Researcher: The target is an N-acetyltransferase domain-containing protein from the Terrabacteria group.

Its sequence, possibly a single domain: MSTENVKIVELNAENWYGCCELEVSTEQKEYIEPNAISIAQSKFEPTLKPYAIYAEEKVVGFLMYNSVQEELDAYWVYRIMVDKEFQGKGIGKAATKLMISEMAKLPNAQKIVVGYHPENLGAHNLYSSLGFIDNGDRFGKEMAVIKNITER

The starting 91-residue minibinder: NNNNSSFRQGGNGEGEYEKIEPGLEEMIEYLKERIAELEELVASGEGADSEEEYQENKEHLASAKRLLVIFKEALKIVRKRILEERIAKLQ

In silico complex, binder last:
């Protein structure tokens, strides 16, 4: 599947059921919470911005970031996942680039941080490939990698 | 690359699950009410002027039931995480 037709769309009445039904592999369930948890979180934390990821006009993933700055004076990525049947096709990388573009529009956007479990090598490799750098920050046992975005 | 999923528990994660729990409870109650309405609608045939509308009501009922299962499982996960966080604070 080509990444040419990957887009992200704000969660809405037409796509949220599909997002709830997406699954990661059994191994990944140790690192990735069900999307239903994230969607419920966003209902009560209005600065969290949930999105459906589309490939070829199908809902294939989910992502969520916080639109206000938090620790490390940065905007945080809270969740990103691609359904197990659509993984390995570059969709997650394409969706992450789109998400970074949206986050760059936020007020005084200078840094983006993503946390992940250190055993999640796929996440490590993805964020390293997108210019996120490990400066040694840790939150509990979790990694916290930083991408500096331009002062614009 | 390895199908690139991420998971965040850092940032403002402490107490996060306690903030999520009421949302899941509210969604579960909504779904229970919706299922009860759809079950009555399907059983009575009311609200359907055609076979197509009747089948749509049955499909809505099935979808609501699947979602209820999903949200009940999510609530179990969140409650377990809340308990784990409280135990960790005692250590």

Where do they meet?

Modeller: The target's helices offer a largely hydrophobic surface, including Trp16, Tyr17, Ile37, Ala40 and Phe44, which the binder's two helices cover. The binder's N-terminal loop reaches toward target Tyr78, on a strand, and the acidic loop residues Glu70 and Glu71. All structures and outcomes here are computed predictions, not measurements.

Researcher: What does Arg8→Lys do in the binder's loop?

Modeller: Predicted affinity is about the same. Lysine still rests against target Trp76 and Tyr78, but loses arginine's salt bridge to Glu70 and hydrogen bonds to Tyr78 and Arg79. Those bonds apparently add little, and the start remains the working design.

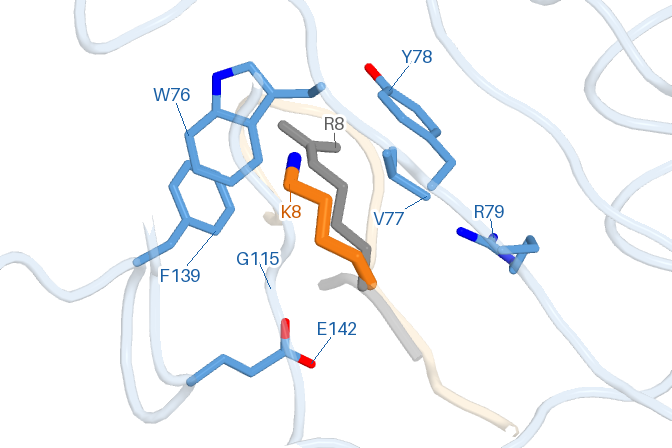
Arg8→Lys near target Trp76, Tyr78 and Arg79, with the old side chain gray, the new one orange and target residues blue. Throughout, dashed lines are the polar contacts of just the one model drawn; the text goes by what most predictions agree on, which may be fewer bonds.

Researcher: What about Ser5→Phe/Ile77→Thr?

Modeller: The predicted effect is neutral. In the loop, Phe5 adds contacts with target Val24 and Gln28 but loses a backbone hydrogen bond to Asn120. On helix 2, the smaller, polar Thr77 only grazes target Ile37, where isoleucine met both Pro34 and Ile37. Gains and losses may cancel; neither change is kept.

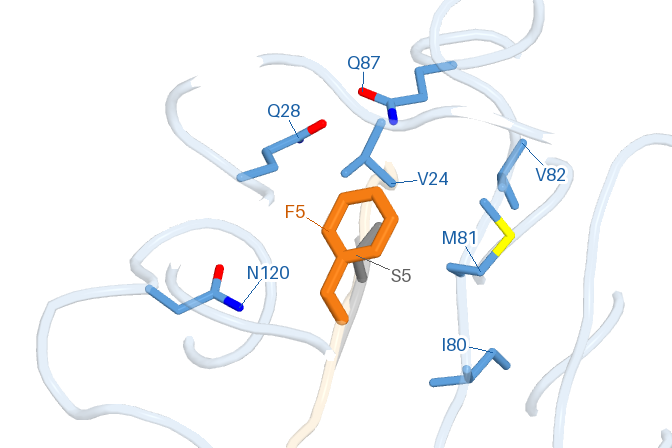
Ser5→Phe with target Val24, Gln28, Met81 and Asn120.

Researcher: And Asn12→Asp, further along the loop?

Modeller: The modelled interface is no better or worse. Asparagine's hydrogen bond to target Tyr78 disappears, and aspartate only brushes the like-charged Glu71, suggesting that this bond is dispensable.

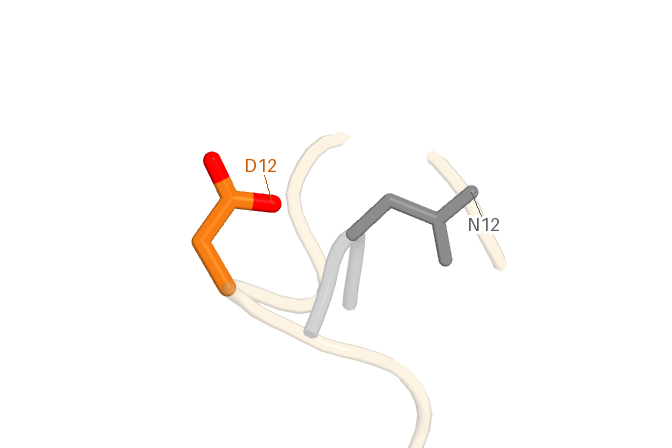
Asn12→Asp, with the old binder laid onto the new pose and no target residue close enough to draw.

Researcher: How does Gly23→Val fare in helix 1?

Modeller: Predicted affinity is higher, and this mutant becomes the working design. Glycine hardly reaches target Ala40 and Phe44, whereas valine sits against Ala40, and binder Lys19 gains contact with target Phe44. A small hydrophobic side chain probably fills space that glycine leaves empty, outweighing some lost packing in the binder's loop.

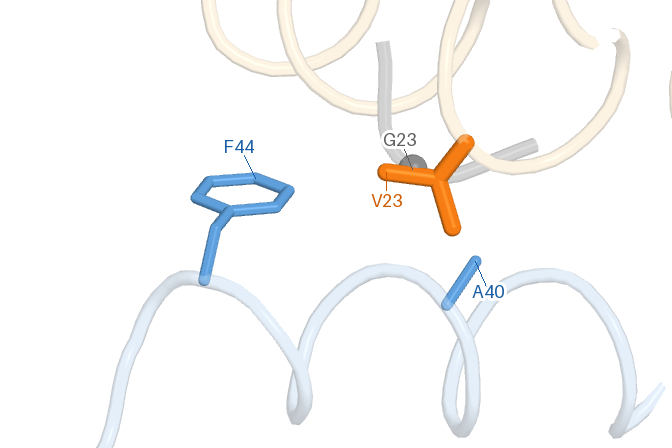
Gly23→Val beside target Ala40 and Phe44.

Researcher: With Val23 in place, what does Asn4→Met do?

Modeller: It leaves predicted affinity level. Methionine lies against target Met81 and Val82, where asparagine only skims Ile80 and Met81. The extra loop packing brings no evident benefit and is not carried forward.

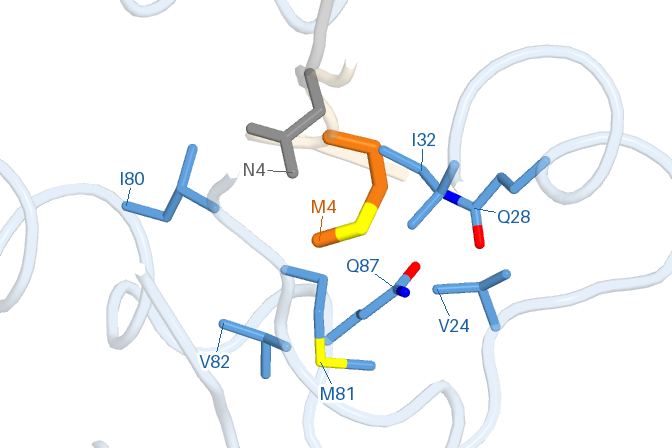
Asn4→Met overlaid near target Ile80, Met81 and Val82.

Researcher: What happens with Ser63→Phe/Phe71→Glu in helix 2?

Modeller: The modelled interface deteriorates, so the pair is dropped. In the working design, Ser63 lightly touches target Tyr17, while Phe71 nestles against target Trp16, Cys20 and Ala36. The mutant cannot be placed reliably, so its contacts are unknown. Putting a carboxylate on that hydrophobic patch is plausibly costly, but added bulk at position 63 could also contribute.

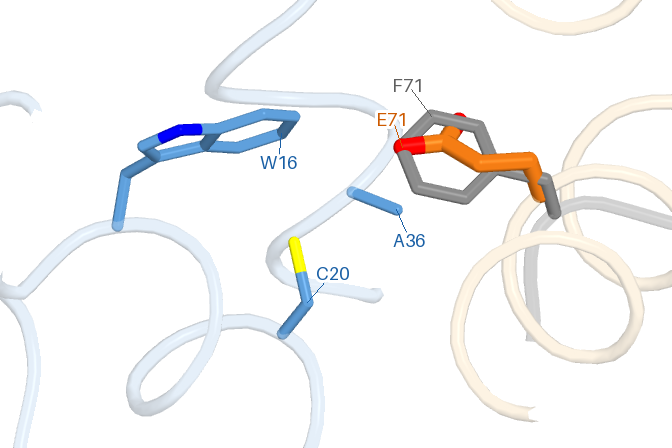
Phe71→Glu with target Trp16, Cys20 and Ala36.

Researcher: And Ser5→His in the loop?

Modeller: Predicted affinity holds steady. Serine has only marginal contact with target Tyr78, and histidine grazes a wider area, including Tyr31, Ile32 and Arg79, without settling firmly anywhere. Ser5 stays.

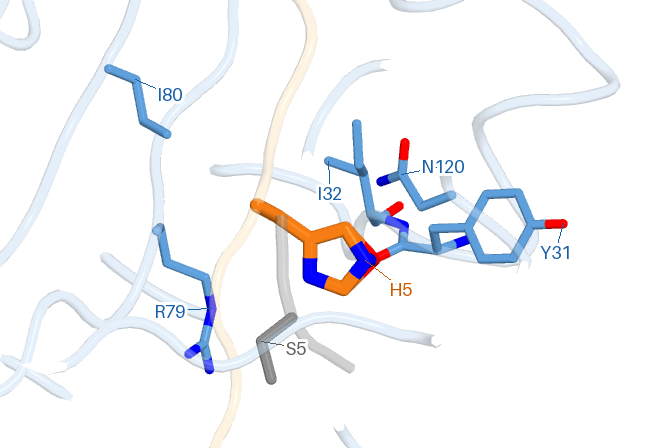
Ser5→His overlaid near target Tyr31, Ile32 and Arg79.

Researcher: What comes of Phe7→Arg/Arg8→Gly?

Modeller: The predicted effect is neutral, and neither is kept. Gly8 gives up arginine's salt bridge to target Glu71 and its packing against Trp76 and Tyr78. Arg7 takes over those contacts and also pairs with target Glu70, though phenylalanine's contacts with Phe139 and Glu142 go. One arginine seems to substitute for the other.

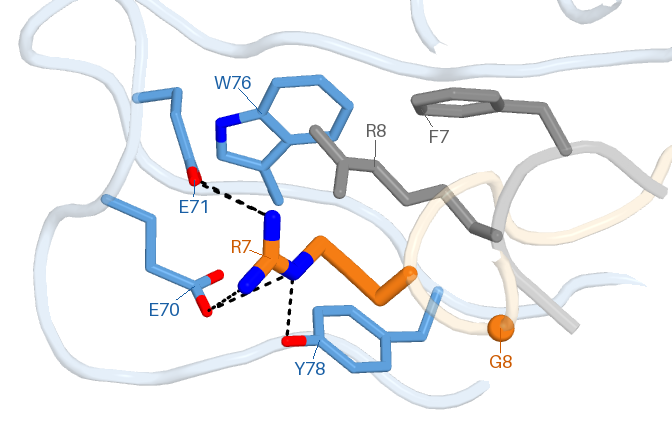
Phe7→Arg/Arg8→Gly overlaid near target Glu70, Glu71, Trp76 and Tyr78.

Researcher: How about Arg8→Lys/Gln9→Phe?

Modeller: There is no clear difference in predicted affinity. The binder shifts, and Lys8 pairs with target Glu70 instead of Glu71 while staying against Trp76 and Tyr78. Phe9 loses glutamine's contact with target Arg79 and finds no lasting partner for its ring. The working design stands.

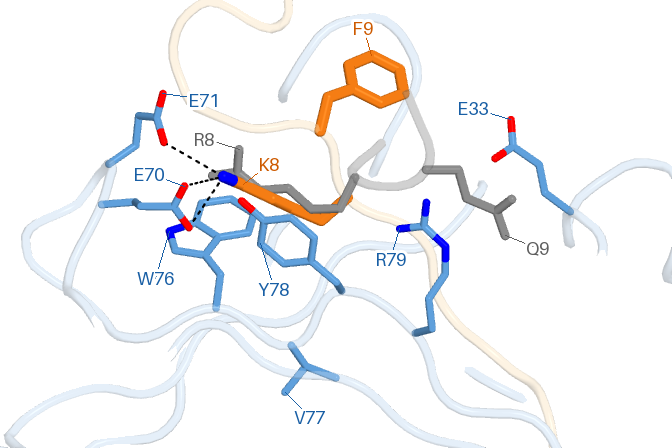
Arg8→Lys/Gln9→Phe with target Glu70, Glu71, Trp76, Tyr78 and Arg79.

Researcher: What does adding a hydroxyl through Phe7→Tyr do?

Modeller: The modelled interface fares about equally, so Phe7 stays. In a shifted pose, tyrosine hydrogen-bonds to target Glu70 and keeps contact with Trp76, exchanging Phe139 and Glu142 for Tyr78. It looks like an even trade.

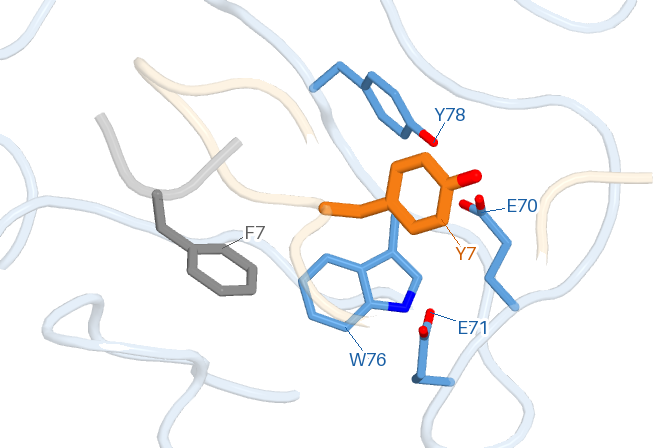
Phe7→Tyr overlaid near target Glu70, Trp76 and Tyr78.

Researcher: And Asn2→Ser, near the binder's tip?

Modeller: Predicted affinity is essentially unchanged. The pose moves, but neither residue holds a consistent contact with the target, which may explain the indifference.

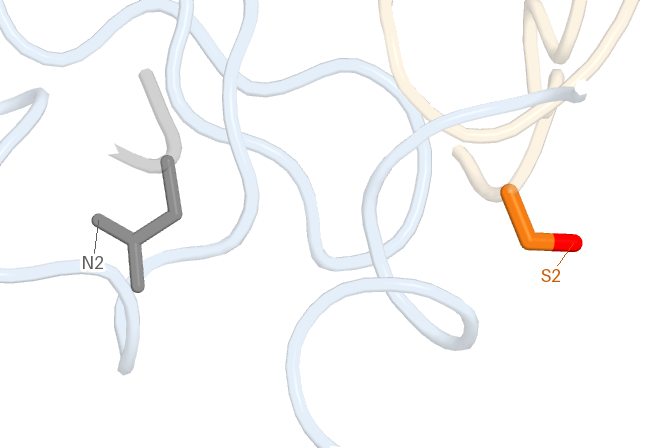
Asn2→Ser overlaid, with no target residue near enough to draw.

Researcher: What is the effect of Phe7→Lys/Asn12→Ile?

Modeller: The predicted effect is negative, and the pair is set aside. As the binder shifts, Phe7's packing against target Trp76, Phe139 and Glu142 dwindles to lysine brushing Glu142. Ile12 loses asparagine's faint contacts with target Glu70 and Tyr78. Unlike arginine or tyrosine at position 7, lysine supplies no replacement packing, a possible cause, although the two changes are not separated.

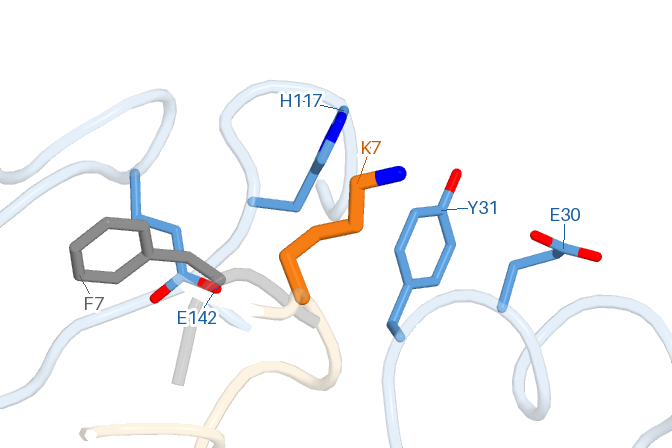
Phe7→Lys overlaid near target Glu30, Tyr31, His117 and Glu142.

Researcher: What about Asn12→Ile/Gly13→Arg?

Modeller: Predicted affinity is much higher, and both changes enter the working design. Gly13 has no stable partner, whereas Arg13 forms salt bridges with target Glu70 and Glu71. The pose shifts, leaving Ile12 lightly touching target Glu33, Ile37 and Gln41, and binder Asn2 gains backbone hydrogen bonds to target Gly136 and Arg138. Matching the acidic loop with a positive charge is a likely explanation, but no mutant isolates Arg13 from Ile12.

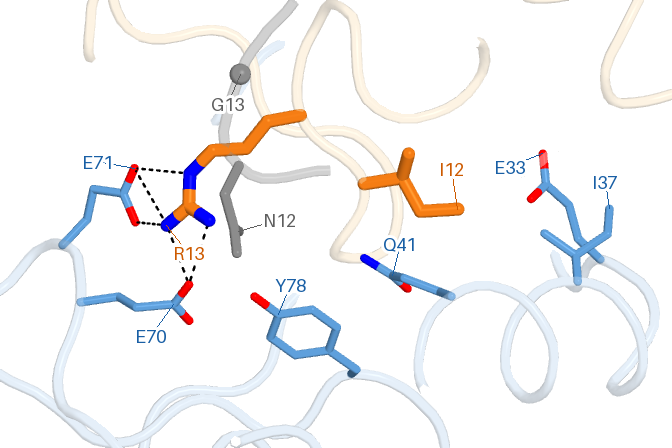
Asn12→Ile/Gly13→Arg overlaid near target Glu33, Ile37, Gln41, Glu70 and Glu71.

Researcher: How does Arg8→Lys behave in this background?

Modeller: Its predicted effect is neutral, so Arg8 stays. Arginine pairs with target Glu70 and Glu71 and lies against Trp76, Tyr78 and Phe139; lysine merely grazes Glu142. Binder Phe7 picks up target Trp76 and Phe139, which may compensate, and binder Arg13 may suffice for the acidic loop.

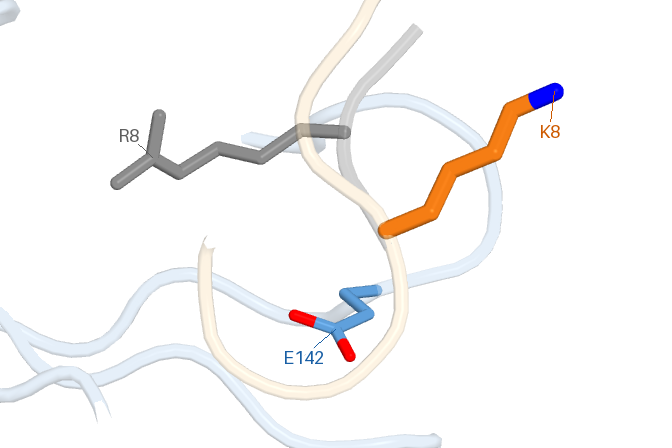
Arg8→Lys overlaid near target Glu142.

Researcher: And Asn4→Ser?

Modeller: Predicted affinity stays about where it is, and Asn4 is retained. Serine loses asparagine's hydrogen bonds to the backbone of target Arg138 and its contact with Phe139. Binder Asn2 also lets go of that stretch. The contacts do not explain why these losses are tolerated.

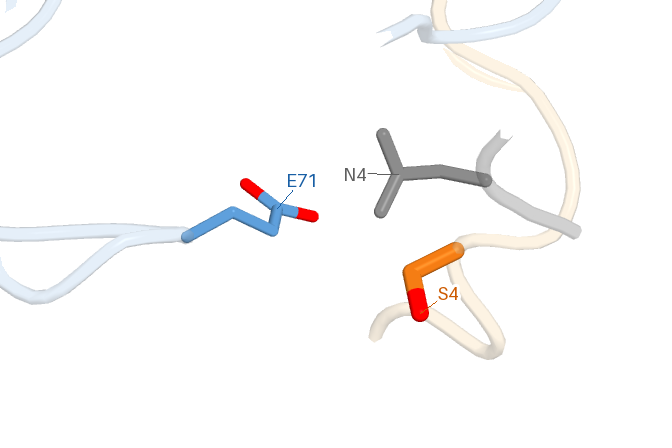
Asn4→Ser overlaid near target Glu71.

Researcher: What does Leu67→Val do in helix 2?

Modeller: The modelled interface improves, and Val67 joins the working design. Leucine here rests only against target Tyr17, while valine meets Trp16, Tyr17, Cys20 and Glu21. On helix 1, binder Met27 gains target Ala40 and Lys43, and binder Leu31 gains target Trp16. Valine is usually less favorable in a helix, but its shorter side chain may let both helices sit closer to the target.

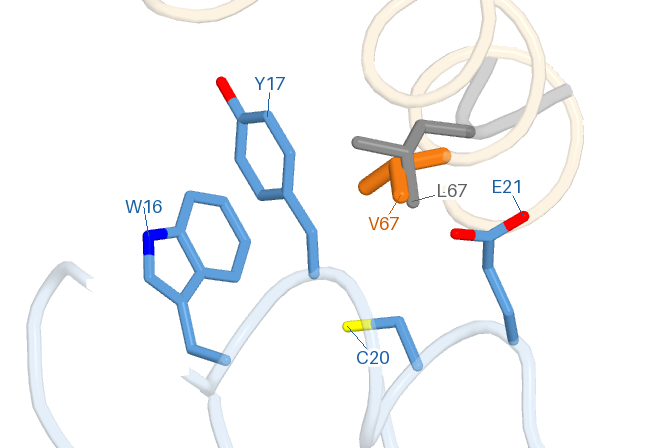
Leu67→Val with target Trp16, Tyr17, Cys20 and Glu21.

Researcher: And Leu24→Ala in helix 1?

Modeller: Predicted affinity is much the same, so Leu24 remains. Leucine lies against target Ala40, which alanine scarcely reaches. That contact may be expendable because binder Val23 and Met27 also cover it in the working design.

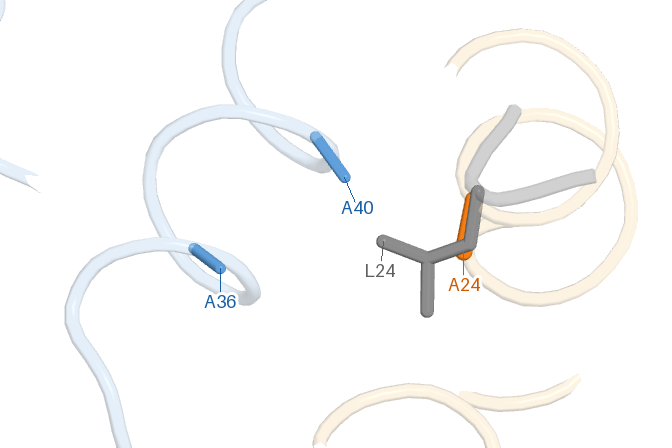
Leu24→Ala beside target Ala36 and Ala40.

Researcher: Which design ranks best overall?

Modeller: The one carrying Asn12→Ile/Gly13→Arg/Gly23→Val/Leu67→Val. Its predicted affinity is far higher than the start's, and its interface is modelled with confidence.

Its sequence: NNNNSSFRQGGIREGEYEKIEPVLEEMIEYLKERIAELEELVASGEGADSEEEYQENKEHLASAKRVLVIFKEALKIVRKRILEERIAKLQ

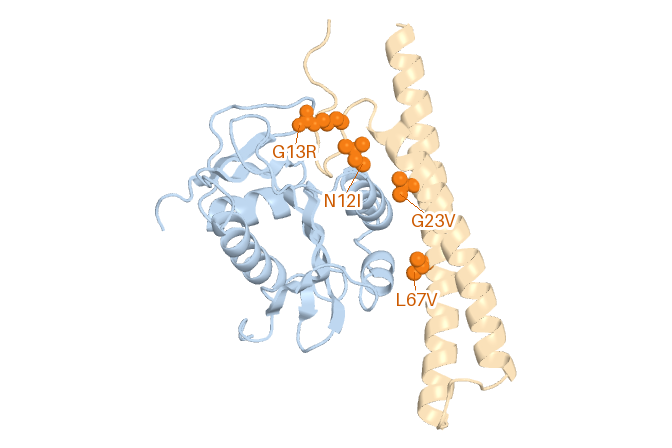
The whole final complex, with the target pale blue, the binder pale orange and side chains that differ from the start as orange spheres.

Researcher: What does this target want from a binder?

Modeller: The predictions favor a closely fitting hydrophobic face, with compact side chains at binder position 23, against target Ala40, Lys43 and Phe44, and at position 67, against target Trp16, Tyr17 and Cys20. Binder Ile20, Met27, Leu31 and Phe71 extend that face, though their individual contributions are untested.

They also favor the Ile12/Arg13 pair, which brings positive charge to target Glu70 and Glu71. Elsewhere in the model, binder Arg66 and Arg81 meet target Glu21 and Glu33, respectively.

They disfavor combining an acid at binder position 71 with bulk at 63, and pairing Lys7 with Ile12, which sheds loop packing without replacing it. Most other changes in the binder's first nine residues rearrange contacts without moving predicted affinity, so an extra contact there is weak evidence of a better design.